# Substitutions in a nanobody against an NmrA family regulator

An arginine in a helix near the target's C-terminus offers a binder three things: a positive charge, a long side chain to lean against, and a backbone available for hydrogen bonding. The target is an NmrA family transcriptional regulator from Actinomycetes, possibly a single domain of it.

Target sequence: MTAASGALGGLVLQELQNLPAGPVRPTARRPRRPEEVRADYDDPASMREAFAGADRLLLISSPELDPARRLRQHLDALEAARRAGVKSVVYTSFLGADTDPTGLTEAHHATEQALIGGDLPYTVLRNPFYSEAFLPPAAARGVTSGTGGRGLNTAFRADLARAAATVLTEDGHLGRAYDLTGPLWTFPGLAAALGLPYREQEPPGALGWLHAQVRSGRYERQTGDLERLLGRPPTPITR

Starting nanobody: EVQLVESGGGVVQPGGSLRLSCVASRIPSKLKRIAWYRQTPGNQRDWLATIKKGSITEYADSVKGRFTVSRDNAKNTVYLQMNSLRPEDTALYYCRDLSYDYWGQGTLVTVSS

The predicted pose of the binder on its target:
């Protein structure tokens, strides 16, 4: 396990405690507990040492924003896993990474291509945006978006962590890629569910770019993959 | 290829009970993660309950306390015990293997006086 320091990785560790998972080795860039082993994306030797003796590795994608550095970190992690004798890897990718080599999916696409072209057995989990990122703060007095009422397929980290734990503890996932989508929602619908007024207005900067992508329908695709791995319907953004 | 077969459906009065069964039609498939769904005409299939290895279970709120999912590993069978049945429980009931994404053909449950 390479991501004990992140919110998703900690939730996966919690889910694994409730399953017949066998020995679990939590990792962190900066260990803070005796059970944690250091693994740093910028230190390949630390990763080889941390991965030694592991049958399965959950590789949670790097938080690095620069796509070239992000890809190098992932490739170094995969090489460290191979040299450590890891038998298979579960990689957290992003929706659309199979077909879009650009933008948010650039490093994910290239990492998936390296898995496909390599000799390390793998499973790919393509996560959506996290539902948590879209919930307004408790003091919010309205919901504003430039999304044109188009839908989003986001999911909560807890559901994504449970899906990852299922893949880590069950056979039959090798060579598969899963498109993990949550129940479709809209910003106007979210506003209505919260009893807040809604205004259509495109935000500035990177958030405006994101809302334009939503307007294009890019995040409306639905699959059954998250429900099947969860064993129940994914959690809707409201309630 | 695994095929699932549901059985145990029928007609029952409100307040009555039924027990549904789900078996794999082909050896040697082991039932690992099995879910029950139901469908009324013109609607999507609704999830009801799931059982995992170790008999870990989850239930939809609409059936919690009335329905119980269980398994018999010796018979490779999963059961849905349905108690306190209501007319709105009338539906075609399916089992689904979540590991391989197989569905049965369904068994009809009719709750009417």
């Amino acid at each position: 396990m390479t991501a004990a320091s992140g919110a998703l990785g900690g939730l996966v560790l919690q889910e694994l405690q409730n399953l017949p998972a066998g020995p679990v080795r939590p990792t962190a860039r900066r260990p803070r507990r005796p059970e944690e082993v250091r693994a740093d994306y910028d230190d390949p030797a630390s990763m080889r040492e941390a991965f030694a003796g592991a049958d399965r590795l959950l590789l949670i994608s790097s938080p690095e924003l620069d796509p070239a550095r992000r890809l190098r970190q992932h490739l170094d992690a995969l090489e460290a896993a191979r040299r450590a004798g890891v038998k298979s890897v579960v990689y957290t990718s992003f929706l659309g990474a199979d077909t879009d080599p650009t933008g948010l999916t650039e490093a994910h696409h290239a990492t998936e291509q390296a898995l496909i072209g390599g000799d390390l057995p793998y499973t790919v989990l393509r996560n959506p945006f996290y539902s948590e990122a879209f919930l307004p703060p408790a003091a919010a007095r309205g919901v504003t978006s430039g999304t044109g009422g188009r839908g989003l397929n986001t999911a909560f980290r807890a559901d994504l962590a449970r899906a990852a734990a299922t893949v880590l503890t069950e056979d039959g996932h090798l060579g598969r890629a899963y498109d993990l989508t949550g129940p479709l929602w809209t910003f106007p619908g979210l506003a209505a569910a919260l009893g807040l007024p809604y205004r259509e207005q495109e935000p500035p900067g990177a958030l405006g770019w994101l809302h334009a992508q939503v307007r294009s329908g890019r995040y409306e695709r639905q699959t059954g993959d998250l429900e099947r791995l969860l064993g129940r319907p994914p959690t809707p953004i409201t309630r | 290829e695994v095929q699932l077969v549901e059985s145990g459906g029928g007609v029952v009065q409100p307040g009555g009970s039924l027990r549904l069964s789900c078996v794999a039609s082909r050896i040697p498939s082991k039932l690992k993660r099995i879910a029950w769904y139901r469908q009324t005409p013109g609607n999507q299939r609704d999830w009801l309950a799931t059982i995992k290895k170790g008999s870990i279970t989850e239930y939809a709120d609409s059936v919690k306390g009335r329905f119980t999912v269980s398994r018999d590993n010796a018979k490779n069978t999963v059961y849905l015990q349905m108690n306190s049945l209501r007319p709105e429980d009338t539906a075609l009931y399916y089992c689904r293997d979540l590991s391989y994404d197989y569905w049965g053909q369904g068994t009809l449950v009719t709750v009417s006086s």

All structures and outcomes here are computed predictions of the interface, with no experiment behind them. Numbering is sequential along each chain, and residues belong to the nanobody unless marked as the target's.

That arginine, target Arg228, initially meets Arg33 of CDR1 and Leu98 and Asp101 of CDR3. Arg33 and Ser99 engage target Glu170, while framework Trp47 and CDR2 residues Thr50 and Glu58 meet the target loop from Gly231 to Pro233. Each round starts from the running best.

## Round 1: p.Arg33Tyr + p.Lys52Asp

With p.Arg33Tyr + p.Lys52Asp, predicted affinity decreases sharply. Arg33 normally forms a salt bridge with target Glu170 and a hydrogen bond to the target Arg228 backbone, while Lys52 lies near the like charge of target Arg162. The variant has no reliable placement, so losing the salt bridge is only a possible cause.

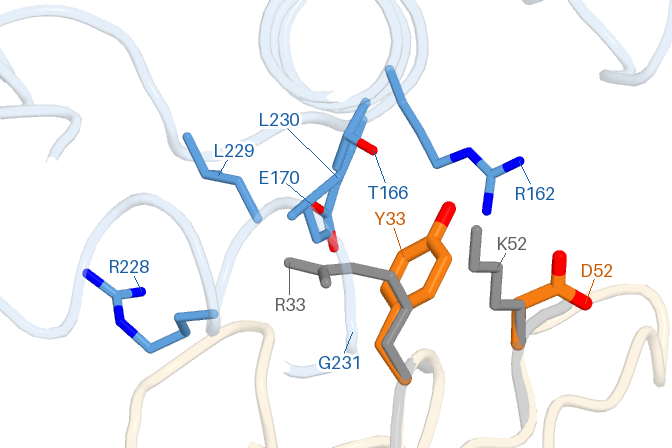
Substitutions p.Arg33Tyr + p.Lys52Asp are overlaid on the earlier pose near target Arg162, Glu170 and Arg228, with old side chains gray, new ones orange and target residues blue. In every panel, a dashed line is a polar contact in that particular model; the text counts only contacts that most of the models share.

## Round 2: p.Leu98Phe + p.Tyr100Asp

The p.Leu98Phe + p.Tyr100Asp variant ranks lower. Phe98 extends the packing to target Glu227 but lacks leucine's backbone hydrogen bond to target Arg228, and Ser99 releases target Glu170. Neither residue at position 100 makes lasting contact. The lost bonds may outweigh gains elsewhere, including an Arg96 salt bridge to target Glu227.

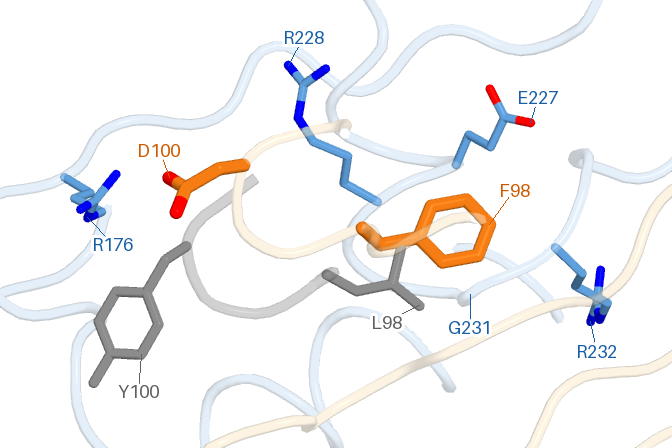
Substitutions p.Leu98Phe + p.Tyr100Asp appear with target Glu227, Arg228 and Gly231.

## Round 3: p.Arg33Ala + p.Glu58Arg

After p.Arg33Ala + p.Glu58Arg, the modelled interaction gets much weaker. No dependable pose emerges, but charge suggests why: alanine cannot pair with target Glu170, and position 58 turns positive where glutamate bridged target Arg162 and Arg232.

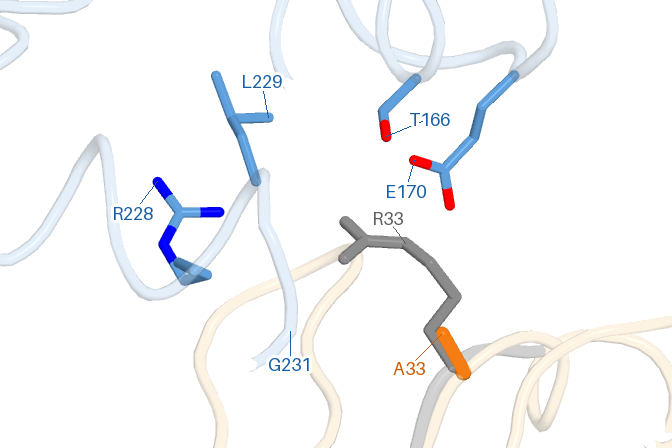
Substitution p.Arg33Ala is overlaid on the earlier pose beside target Thr166 and Glu170.

## Round 4: p.Leu98Ile + p.Ser99Gly

The pair p.Leu98Ile + p.Ser99Gly ranks far lower, and its placement is uncertain. Glycine removes the hydroxyl that bonded to target Glu170 and adds flexibility, while β-branched isoleucine may fit differently against target Arg228. Either could unsettle CDR3.

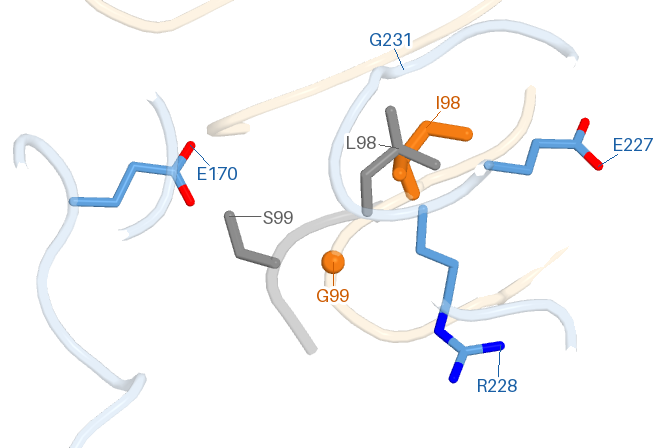
Target Glu170 and Arg228 accompany p.Leu98Ile + p.Ser99Gly.

## Round 5: p.Leu31Asn + p.Tyr100Asp

With p.Leu31Asn + p.Tyr100Asp, predicted affinity increases, giving a new running best. Position 31 makes no stable contact before or after. Asp100 now grazes target Arg228, and Arg96 settles against that arginine too. An acid plausibly suits this positive neighbourhood. Since round 2 also contains Asp100, Phe98 becomes the likelier cause of that decline.

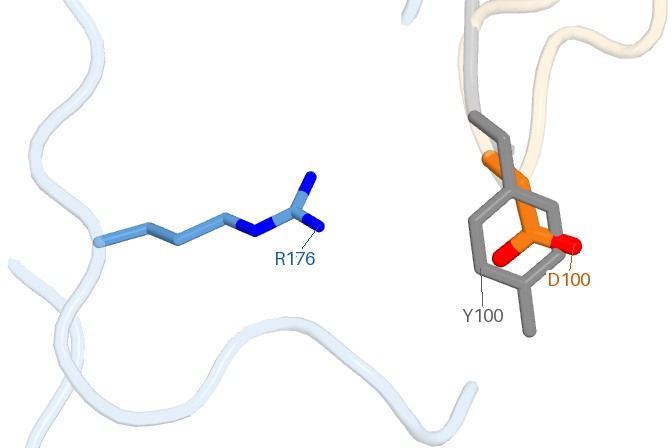
Substitution p.Tyr100Asp is shown with target Arg176.

## Round 6: p.Lys53Ile + p.Ser99Leu

Adding p.Lys53Ile + p.Ser99Leu makes the modelled interaction stronger, and both substitutions carry forward. In CDR2, Ile53 rests on target Glu170, whereas lysine lay against target Pro20. Leu99 gives up serine's bond to target Glu170 but covers target Gly172 and His173, and its backbone bonds to target Arg176 as well as Arg228. Asp100 gains a salt bridge to target Arg176. This broader contact appears to repay the lost hydrogen bond.

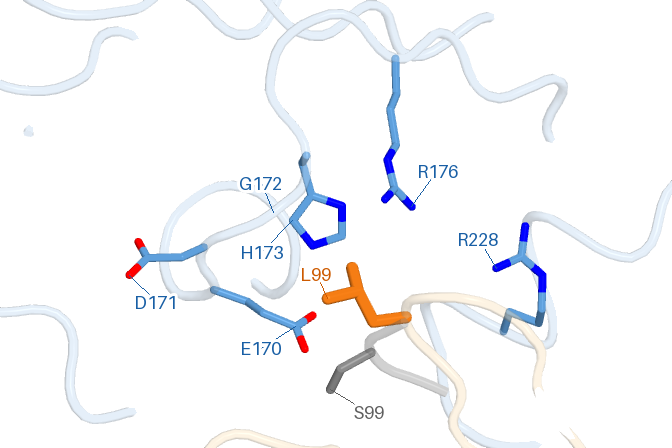
Substitution p.Ser99Leu appears with target Gly172, His173 and Arg176.

## Round 7: p.Asn31Leu + p.Arg33Lys + p.Ile53Thr + p.Asp101Asn

The combination p.Asn31Leu + p.Arg33Lys + p.Ile53Thr + p.Asp101Asn ranks far lower. Lys33 keeps the salt bridge but loses arginine's packing against target Thr166 and Glu170. Positions 31 and 53 also lose touch with that glutamate, while Asn101 still lies against target Arg228. Thinner packing may explain the decline, although no substitution is isolated.

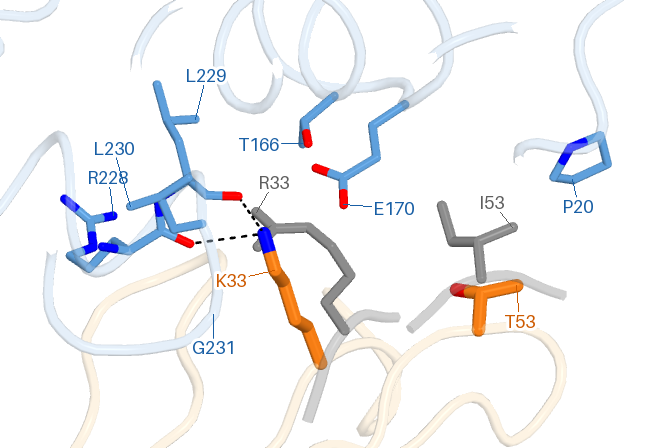
Target Thr166, Glu170 and Arg228 are drawn with p.Arg33Lys + p.Ile53Thr.

## Round 8: p.Arg33His + p.Lys52Tyr

For p.Arg33His + p.Lys52Tyr, predicted affinity decreases greatly. His33 touches target Glu170 without a salt bridge and no longer bonds to the target Arg228 backbone. Tyr52 preserves a hydrogen bond to the target Leu230 backbone and adds contact with target Gly231, so position 33 is the likelier liability.

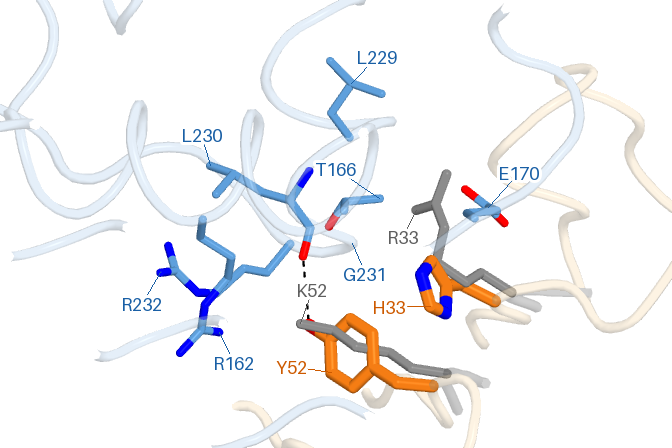
Substitutions p.Arg33His + p.Lys52Tyr appear with target Glu170, Leu230 and Gly231.

## Round 9: p.Glu58Asp + p.Arg96Thr + p.Asp100Thr + p.Asp101Ser

Together, p.Glu58Asp + p.Arg96Thr + p.Asp100Thr + p.Asp101Ser make the modelled interaction much weaker. Asp58, one methylene shorter than glutamate, scarcely reaches target Arg162 and Arg232, and Thr100 loses the bridge to target Arg176. Ser101 hydrogen-bonds to target Arg228, but that arginine loses packing from position 96 and backbone bonds from Leu98 and Leu99. Several losses probably contribute.

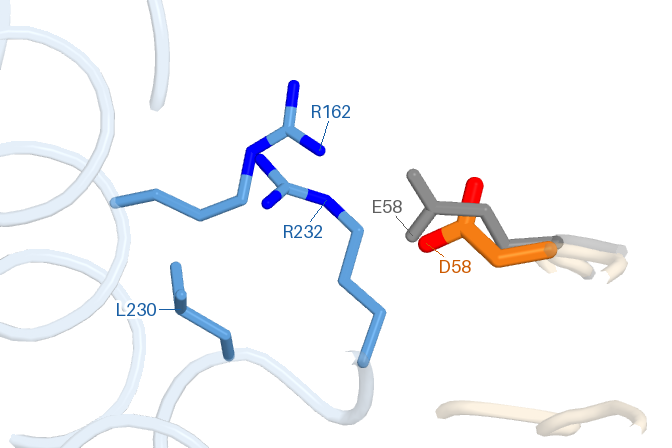
Substitution p.Glu58Asp is shown beside target Arg162 and Arg232.

## Round 10: p.Pro28Ala + p.Ile56Ser

With p.Pro28Ala + p.Ile56Ser, the ranking is essentially unchanged and the running best stays. Position 28 makes no lasting contact, and serine gives up only isoleucine's faint touch on target Asn18 and Leu19. Lys52 loses its bond to the target Leu230 backbone, apparently at little cost.

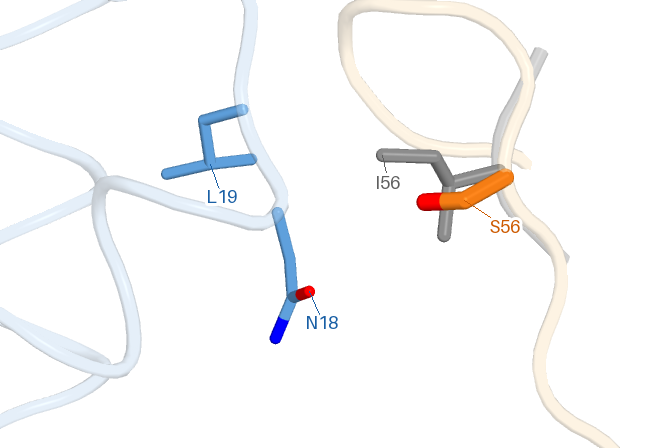
Target Asn18 and Leu19 accompany p.Ile56Ser.

## Round 11: p.Arg33Tyr + p.Thr50Leu + p.Ile56Thr + p.Asp100Glu

The variant p.Arg33Tyr + p.Thr50Leu + p.Ile56Thr + p.Asp100Glu ranks far lower. The nanobody adopts another pose, with Tyr33 and Leu50 against target Ala68, Tyr33 bonded to target Glu106, and Thr56 and Glu100 unengaged. The shift may reflect removal of polar anchors, including Arg33 and the Thr50 hydrogen bond to the target Gly231 backbone.

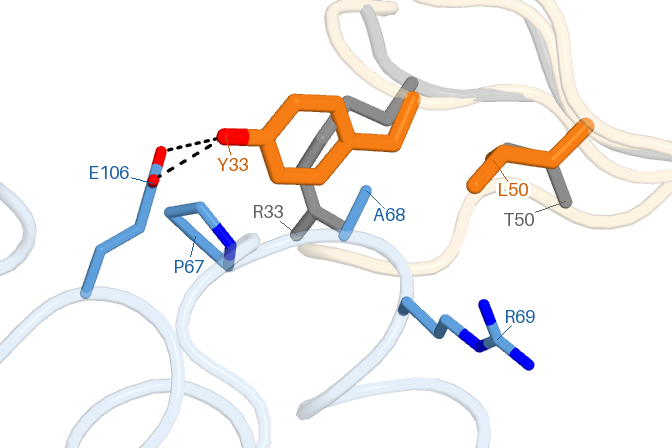
Substitutions p.Arg33Tyr + p.Thr50Leu appear near target Ala68 and Glu106, with the old binder overlaid on the new pose.

## Round 12: p.Arg33Lys + p.Arg96Trp

Introducing p.Arg33Lys + p.Arg96Trp decreases predicted affinity steeply. Trp96 removes a positive charge beside target Arg228 and lies against it and target Glu227. Lys33 still pairs with target Glu170 but loses target Thr166 and the bond to the target Arg228 backbone. As in round 7, charge alone seems unable to replace arginine, though tryptophan's bulk may also matter.

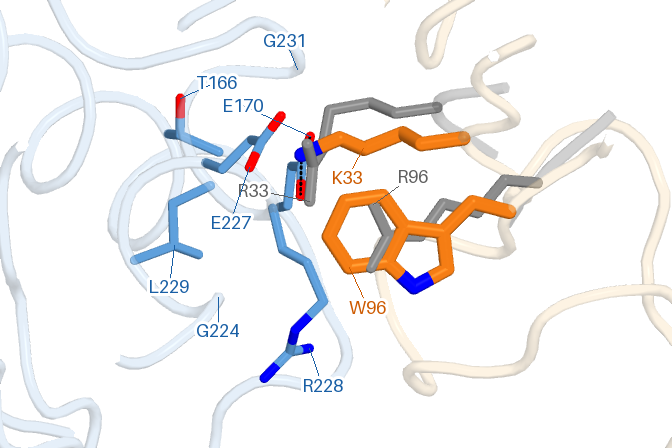
Target Glu170, Glu227 and Arg228 are drawn with p.Arg33Lys + p.Arg96Trp.

## Round 13: p.Ile53Lys + p.Leu98Asp

After p.Ile53Lys + p.Leu98Asp, the modelled interaction is far weaker, with no trustworthy pose. Charged groups replace the hydrocarbon that rested on target Glu170 and Arg228. Because the starting design accommodates Lys53, suspicion falls on Asp98, which would be costly to strip of water.

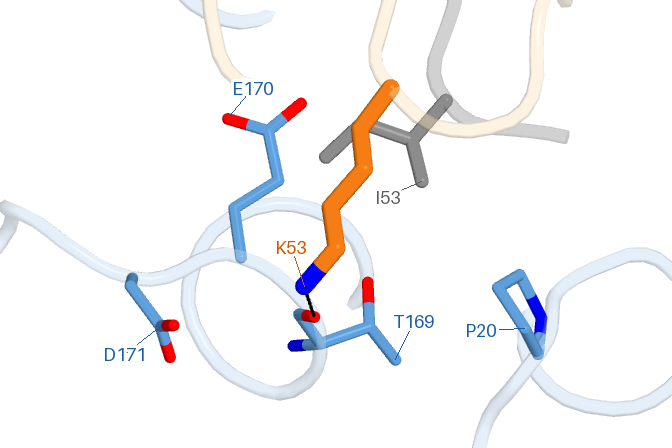
Substitution p.Ile53Lys appears with target Pro20 and Glu170.

## Round 14: p.Arg33His + p.Leu99Phe

The p.Arg33His + p.Leu99Phe design ranks lower. His33 replaces the salt bridge to target Glu170 with a hydrogen bond and keeps the bond to the target Arg228 backbone, perhaps explaining a milder decline than in round 8. Phe99 leaves target Gly172 and His173 for target Tyr178, Arg228 and Leu229, losing both of leucine's backbone bonds.

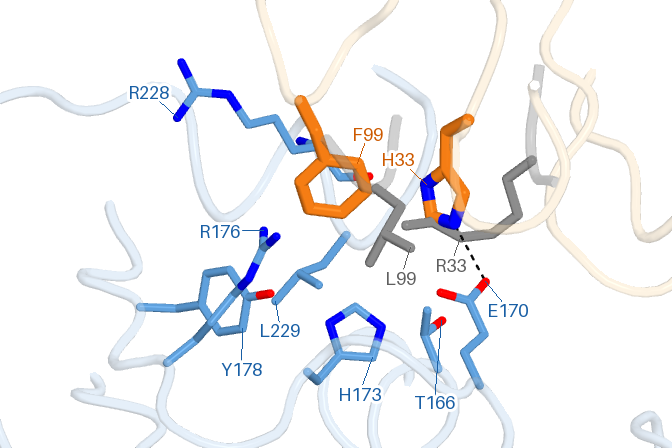
Target Glu170, Tyr178 and Arg228 accompany p.Arg33His + p.Leu99Phe.

## Round 15: p.Ile53Arg + p.Ile56Tyr + p.Glu58Gln + p.Leu99Glu

With p.Ile53Arg + p.Ile56Tyr + p.Glu58Gln + p.Leu99Glu, predicted affinity decreases sharply. The pose is too uncertain to supply contacts. Possible costs include neutralizing the partner of target Arg162 and Arg232, and replacing Leu99 with an acid near target Glu170.

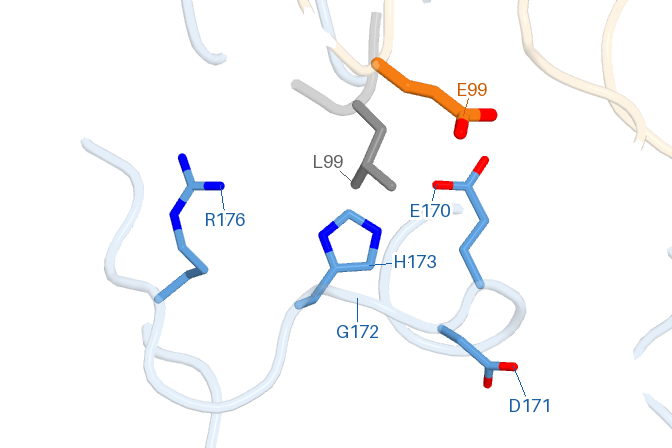
Substitution p.Leu99Glu is shown with target Glu170, Asp171 and His173.

## Round 16: p.Thr50Ile + p.Leu99Gln

Combining p.Thr50Ile + p.Leu99Gln gives a much weaker modelled interaction. Ile50 still touches target Gly231 but has no hydroxyl to bond to its backbone. Gln99 hydrogen-bonds to target Glu170 while abandoning target Gly172, His173 and Arg176. As with serine, a polar contact here seems a poor exchange for leucine's packing, although Ile50 may share responsibility.

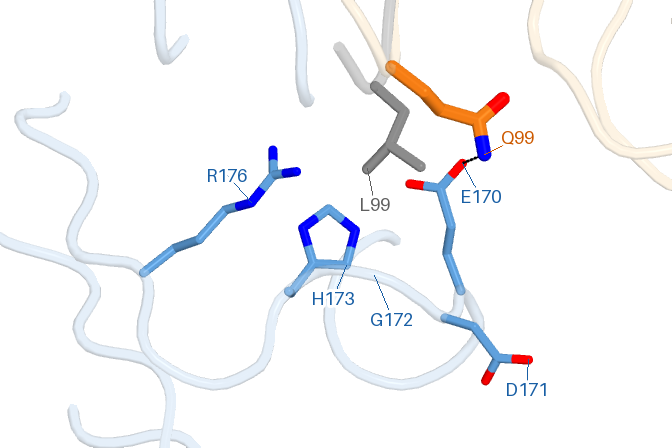
Substitution p.Leu99Gln appears beside target Glu170, Gly172 and His173.

## Round 17: p.Pro28Asp + p.Lys32Arg + p.Lys52Gly + p.Ile56Pro

The variant p.Pro28Asp + p.Lys32Arg + p.Lys52Gly + p.Ile56Pro ranks higher and becomes the running best. Positions 28 and 32 remain without stable contacts, Pro56 brushes target Asn18, and Trp47 gains packing against target Gly231. Gly52 removes the positive charge near target Arg162, sacrificing a hydrogen bond that seemed dispensable in round 10. Reduced repulsion is plausible but unproven: rounds 1 and 8 also remove this lysine, but replace Arg33 at the same time.

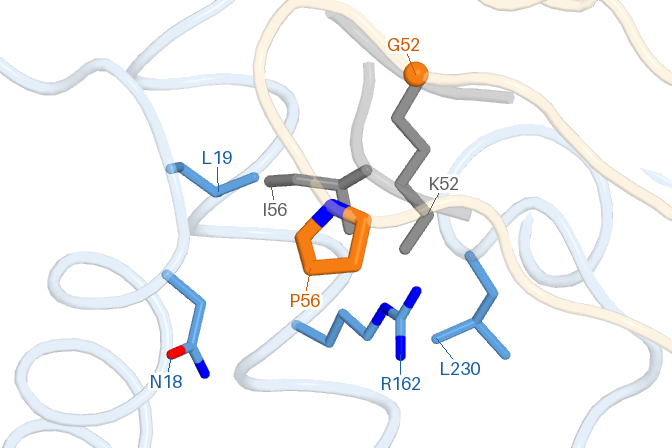
Substitutions p.Lys52Gly + p.Ile56Pro appear with target Asn18, Arg162 and Leu230.

## The resulting design

The overall best combines the substitutions of rounds 5, 6 and 17. It ranks far higher than the start, and its interface is predicted with confidence.

Final nanobody: EVQLVESGGGVVQPGGSLRLSCVASRIDSKNRRIAWYRQTPGNQRDWLATIGIGSPTEYADSVKGRFTVSRDNAKNTVYLQMNSLRPEDTALYYCRDLLDDYWGQGTLVTVSS

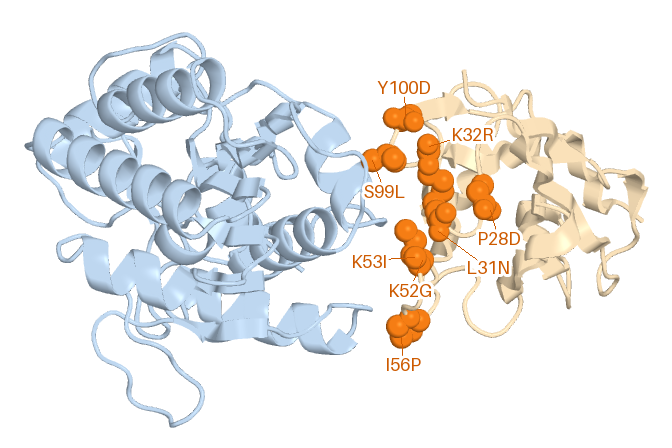
The final complex shows the target in pale blue and the binder in pale orange, with side chains that differ from the start as orange spheres.

## What this target wants

Because substitutions always arrive in groups, preferences at single positions are inferences. The predictions most consistently favor arginine at 33, whose long side chain and guanidinium group link target Glu170 to the target Arg228 backbone. Every variant replacing it ranks lower. They also favor acids facing the target's arginines: full-length Glu58 for target Arg162 and Arg232, Asp100 for target Arg176, and Asp101 for target Arg228.

Aliphatic side chains are favored at Ile53, Leu98 and Leu99, with both leucine backbones bonded to target Arg228. Thr50 supplies a small hydroxyl-bearing side chain for the target Gly231 backbone. Trp47 bonds to that same backbone and Tyr37 to target Glu227, though neither is varied.

The predictions disfavor aromatic or acidic replacements at 98 and 99, hydrophobic replacements at 50, and a shortened, neutral or positive side chain at 58. A positive charge at 52, beside target Arg162, may also be best avoided.